The target is a bacterial VOC domain-containing protein.

Target sequence: MIAHAHLHVSDYEASKAFYTKVLATLGYTNNMEFGQAAGFFDGKNTDLWVLKEDVVPTHLAFEAKSKEEVRAFYETALAEGATDNGGPGYREDYWAGYYAAFFIDPDGHNIEAAYWDYEKAGEIGPE

Starting minibinder sequence: SAEFLAELKRLINAGVKAVEDGDEEAKDDAFYDLDYLIHDYNGDDGMKNAKKILDMLEEEGLFDDFYDFMFHQ

The two are predicted to dock like this:
Amino acid sequence: MIAHAHLHVSDYEASKAFYTKVLATLGYTNNMEFGQAAGFFDGKNTDLWVLKEDVVPTHLAFEAKSKEEVRAFYETALAEGATDNGGPGYREDYWAGYYAAFFIDPDGHNIEAAYWDYEKAGEIGPE
Amino acid sequence: SAEFLAELKRLINAGVKAVEDGDEEAKDDAFYDLDYLIHDYNGDDGMKNAKKILDMLEEEGLFDDFYDFMFHQ
């Protein structure tokens, strides 16, 4: 069992709506709601809870299944009012084939989606 | 079912006691078991019985203990 992540938000309904749209690009669904805590199901586990609590800005990263998911994640977040923090692209200084995008959500959280492109990683050797 | 409700109540109470005792291992065990119980009851789409679980928690007076254990710890 992987440990659950809790994301503290100041405006529950706004953030639930925001993350429902953004995380849908990565295949999540809002599957449960208990008071002011919304659970998000990735097809295997409910690993994320968005809940109304005092905010301490944090960093949370999600695994994407493709570059297309990373782009959709990023574009949807910005369309829904997030602040740009690094557009979709390879981060070769970190890892060969690491493809990621970042945004700042309405509460100041740095949210990332990342795809590990093994095909590209195999191509990044010397030419 | 009555078996699910009995186990739900048992695990919530165990979690509450673990928090009161400051027993981190017991907290983690109760949290893991509760998560598994809910997941199993909800089936593959994670939604099968979501409303029913909420209704049970409210009807049995367990919601506050459940919420505090799950989200304030």

All structures and effects described here were computed, and none was measured by experiment.

Round 1 made L54T in the starting design: probably a far better binder. L54, in the binder's third helix, had rested against target F34, whereas the smaller threonine only grazed target E33 and F34. The surrounding contacts shifted too. Binder L57 left target F34, binder I38 reached it, and binder H39 met target M32. A smaller side chain may have let helix 2 settle onto these two hydrophobic residues, outweighing a new approach of like charges between binder D35 and target D47. The variant became the running best.

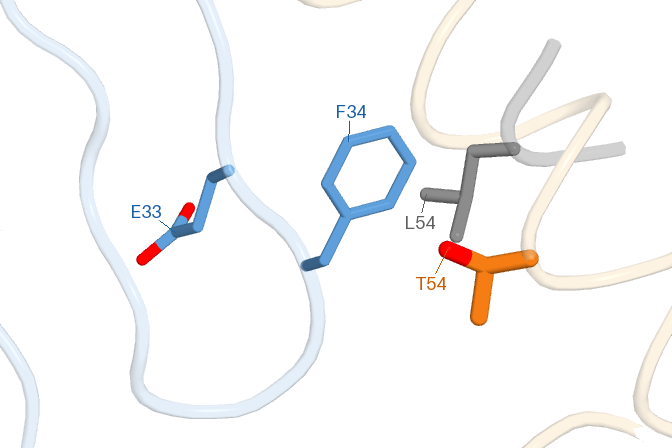
Binder L54T beside target E33 and F34, with the old side chain gray, the new one orange and the target residues blue. Each close-up shows one of several predicted models, with close polar atoms joined by dashes; only those that persist from model to model count as bonds in the text.

Round 2 tried I38M, which was predicted to bind worse than the running best and was dropped. From helix 2, methionine touched target M32 and F34 just as isoleucine had, but the backbone hydrogen bond between binder M47 and target N31 disappeared. The longer, more flexible side chain may have disturbed the fit along that target strand.

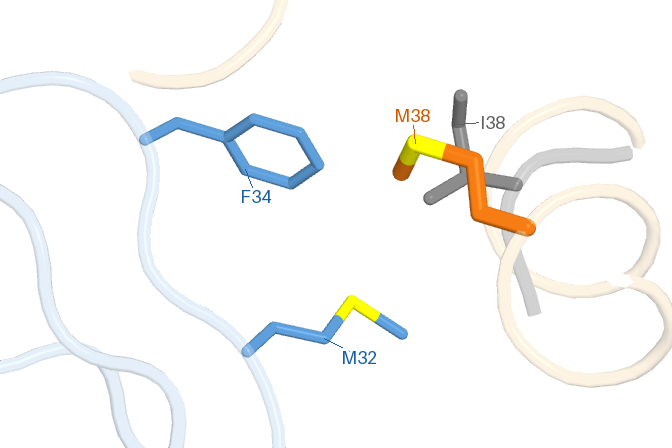
Binder I38M with target M32 and F34.

In round 3, predicted affinity after H72L was about unchanged. Histidine, in the binder's terminal loop, had lain against target E53 and hydrogen-bonded to it. Leucine only brushed target L51 and E53, and binder F71 lost contact with target L51. The hydrogen bond apparently added little, as is common where water competes for polar groups. H72 stayed.

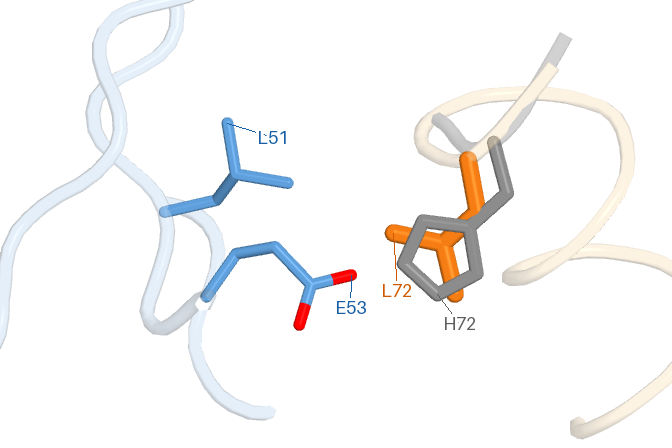
Binder H72L with target L51 and E53.

Round 4 brought F71M: probably a far worse binder. From helix 4, the phenylalanine had contacted a hydrophobic patch formed by target F34, A37, W49 and L51. The methionine variant could not be placed reliably on the target, so there were no new contacts to read. A flexible chain was presumably a poor substitute for a flat, rigid ring, and F71 was retained.

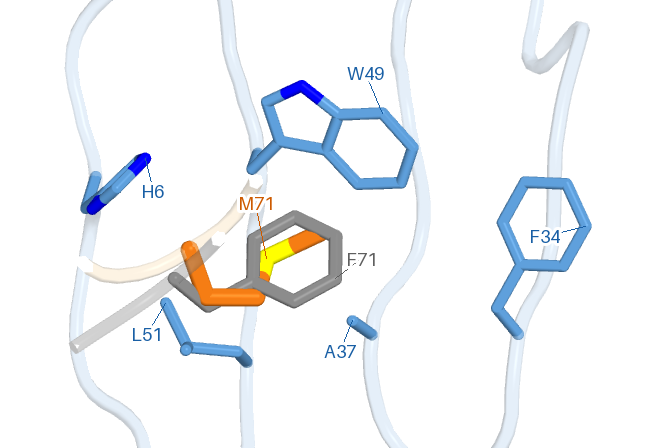
Binder F71M with target H6, F34, A37, W49 and L51.

Round 5 combined H39Q+K51Q, and according to the prediction this variant bound better than the running best. In helix 2, H39 had touched target M32 and F41 and hydrogen-bonded to target D47. Glutamine kept the M32 contact but otherwise turned to target T46, lying against it and hydrogen-bonding to its backbone. Binder M47 also gained a contact with target N30. Binder position 51, in helix 3, had no lasting contact as either lysine or glutamine. The visible changes therefore centred on Q39, but neither substitution was tested alone, and both were carried forward.

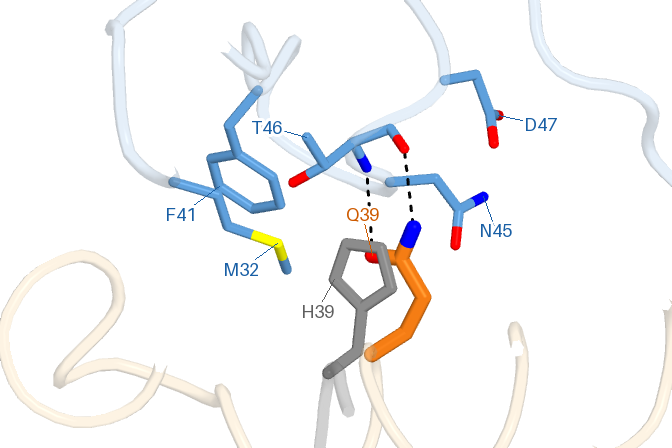
Binder H39Q with target M32, F41, N45, T46 and D47.

In round 6, modelled affinity after M47R was reduced. The methionine, in helix 3, had stretched along target N30, N31, M32 and E33. Arginine kept the first two contacts and the backbone hydrogen bond to N31, and added a hydrogen bond to N30, but it gave up M32 and E33. The new polar bond evidently did not repay the lost packing, and methionine stayed.

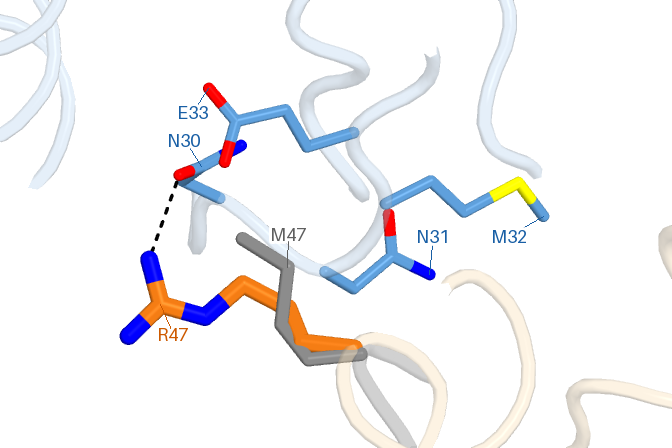
Binder M47R with target N30, N31, M32 and E33.

Round 7 was F71V: by prediction, a much weaker binder, and not kept. No dependable model of the complex emerged. Valine is hydrophobic but short, and it probably could not span the surface from target F34 to W49 and L51 as the ring had.

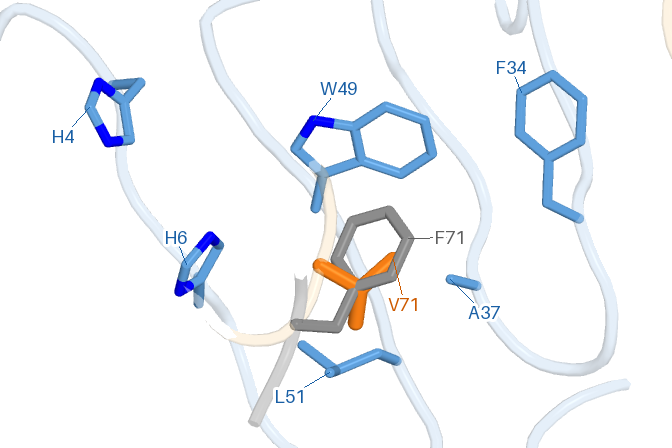
Binder F71V with target H4, H6, F34, A37, W49 and L51.

The F71Y variant of round 8 was computed to bind far worse than the running best and was discarded. Its position on the target was also uncertain. Tyrosine keeps the ring and adds only a hydroxyl, so aromatic character alone seemed insufficient. The hydroxyl may have lacked room, or a hydrogen-bonding partner, among the target's nonpolar side chains.

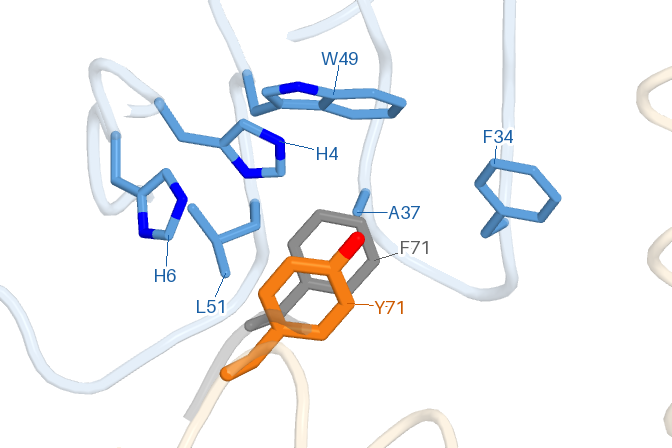
Binder F71Y, laid onto the earlier design's pose, with target H4, H6, F34, A37, W49 and L51.

In round 9, expected affinity after N42A improved. Both asparagine and alanine sat against target M32 from helix 2, so the contacts did not explain the gain. Alanine favors a helix more than asparagine does, and its methyl group may be a better neighbour for methionine than a polar amide. The substitution joined the running best.

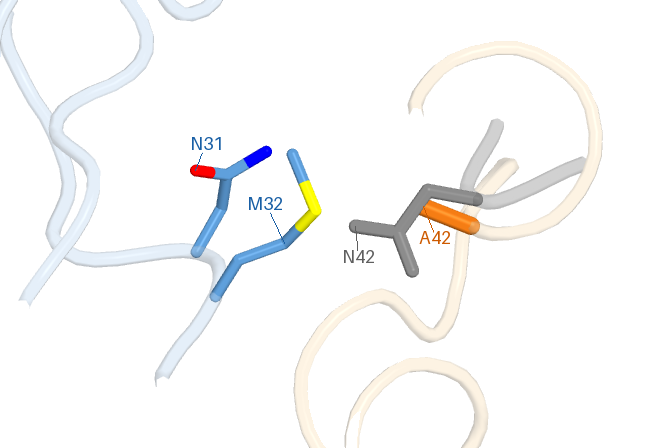
Binder N42A with target N31 and M32.

Round 10 introduced F66V: probably a far poorer binder. F66, in helix 4, had been one of several binder side chains gathered around target F34, and with valine the prediction settled on no trustworthy arrangement. Removing the ring may have opened a gap beside F34 or loosened the binder's own helical packing. F66 was kept.

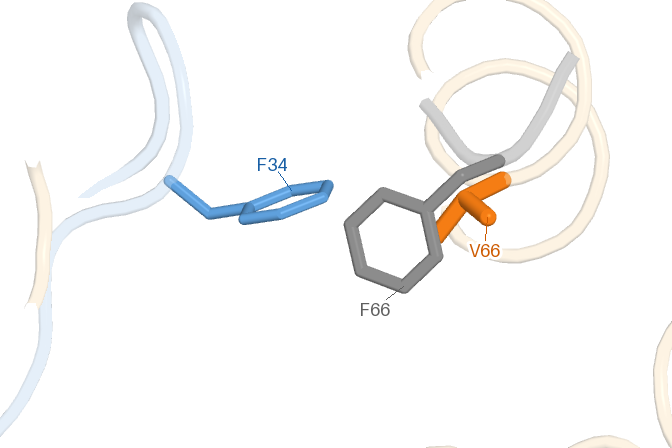
Binder F66V with target F34.

Round 11 tested D28E, predicted to bind about as well as the running best. Neither acid made a persistent contact with the target from this helix 2 position, so an extra methylene with the same charge presumably had little to act on. The substitution was not adopted.

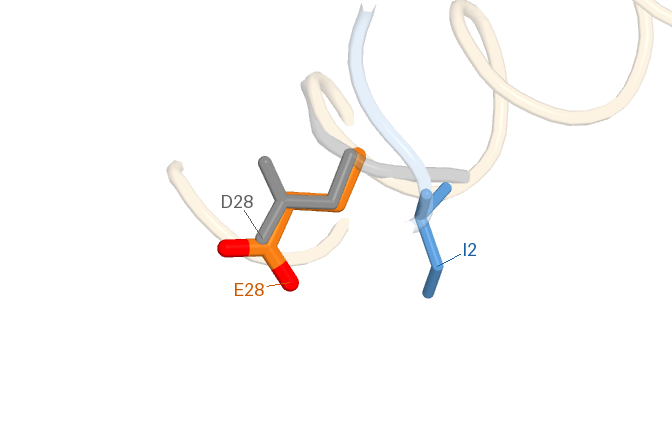
Binder D28E with target I2.

In round 12, computed affinity after G46Y+A50L was sharply reduced. Both positions lie in helix 3, where G46 had skimmed target N31 and M32, and A50 had nestled against target M32 and F34. The variant gave no reliable complex. Added bulk may have held the helix away from the target strand, though either substitution, or both, could have been responsible. Neither was kept.

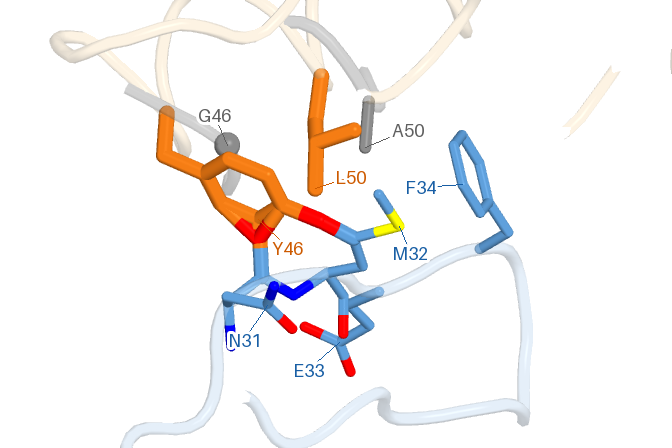
Binder G46Y+A50L with target N31, M32, E33 and F34.

Round 13 made F71Q: again probably a far worse binder, and again no well-defined binding mode. Glutamine offered a flexible, polar amide to the patch around target W49 and L51, where shedding its water would likely be costly. Like methionine, valine and tyrosine, it lacked phenylalanine's combination of a flat shape and a wholly nonpolar surface. It was set aside.

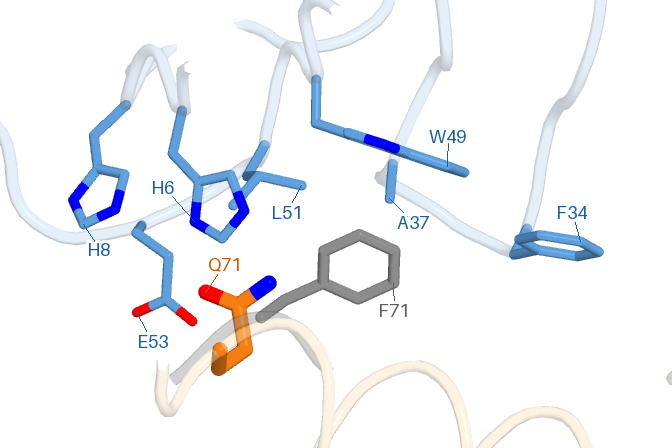
Binder F71Q with target H6, H8, F34, A37, W49, L51 and E53.

Round 14 tried I38L, which according to the prediction bound far worse than the running best. Leucine still reached target F34 but lost target M32. Binder Q39 and A42 came off M32 as well, with Q39 picking up target N45. Moving one methyl branch thus undid helix 2's hold on that methionine. Taken with I38M, this suggested that the site depended on isoleucine's β-branched shape as well as its hydrophobicity, and I38 remained.

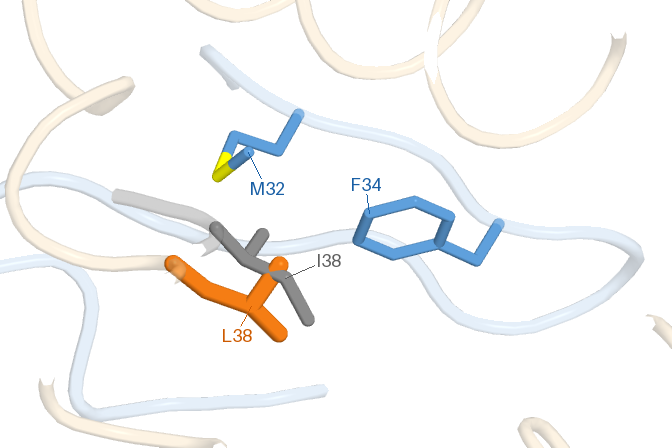
Binder I38L with target M32 and F34.

In round 15, predicted affinity after I53V was essentially unchanged. Valine preserved the contact from helix 3 to target F34, so isoleucine's extra carbon appeared dispensable here. The running best kept I53.

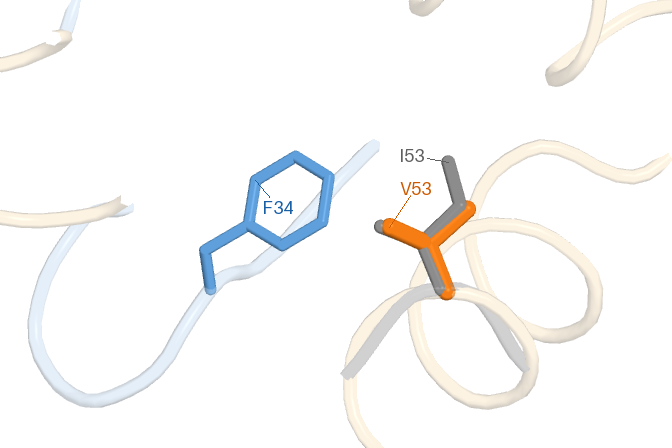
Binder I53V with target F34.

Round 16 paired F66Y+F71W in helix 4: probably a much worse binder. Y66 still met target F34. W71 kept target A37, W49 and L51 and reached target H4 and H6, but lost F34. Elsewhere, binder Y32 gained a contact with target A3, while binder Y67 left target A37. The larger indole may have shifted the helix, or the new hydroxyl may have suited its nonpolar surroundings poorly. The two effects could not be separated, and the pair was rejected.

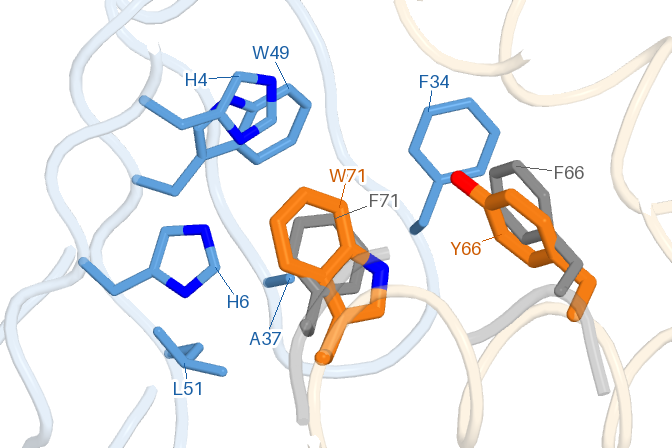
Binder F66Y+F71W with target H4, H6, F34, A37, W49 and L51.

The best design overall was the one reached in round 9, carrying H39Q+N42A+K51Q+L54T, and it was predicted to bind far better than the start, with a confidently modelled interface.

Final sequence: SAEFLAELKRLINAGVKAVEDGDEEAKDDAFYDLDYLIQDYAGDDGMKNAQKITDMLEEEGLFDDFYDFMFHQ

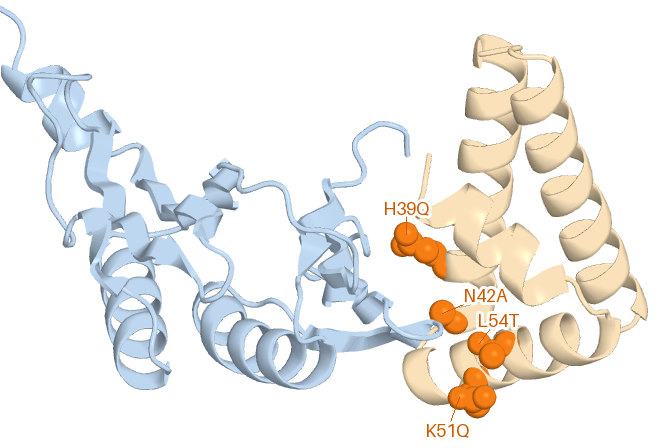
The whole final complex, with the target pale blue, the binder pale orange and the side chains that differ from the start as orange spheres.

The predictions favored a binder that closely enclosed target M32 and F34. Binder I38, Q39, A42, M47 and A50 surrounded the methionine, while binder I38, A50, I53, F63, F66 and F71 surrounded the phenylalanine. The clearest preferences were for phenylalanine at binder position 71, which also covered target A37, W49 and L51, and for isoleucine at 38. Phenylalanine was favored at binder position 66, methionine at 47, alanine at 42 and threonine at 54, while 53 accepted either isoleucine or valine.

Hydrogen bonds bordered this core, from binder D35 to target H4, from binder Q39 and Y67 to the backbones of target T46 and Q36 respectively, and between the backbones of binder M47 and target N31. Binder positions 28 and 72 tolerated the substitutions tried. The predictions argued against replacing the binder's F71, reshaping I38, shrinking F66, enlarging G46 and A50 together, or trading the packing of M47 for a charged side chain and an extra hydrogen bond.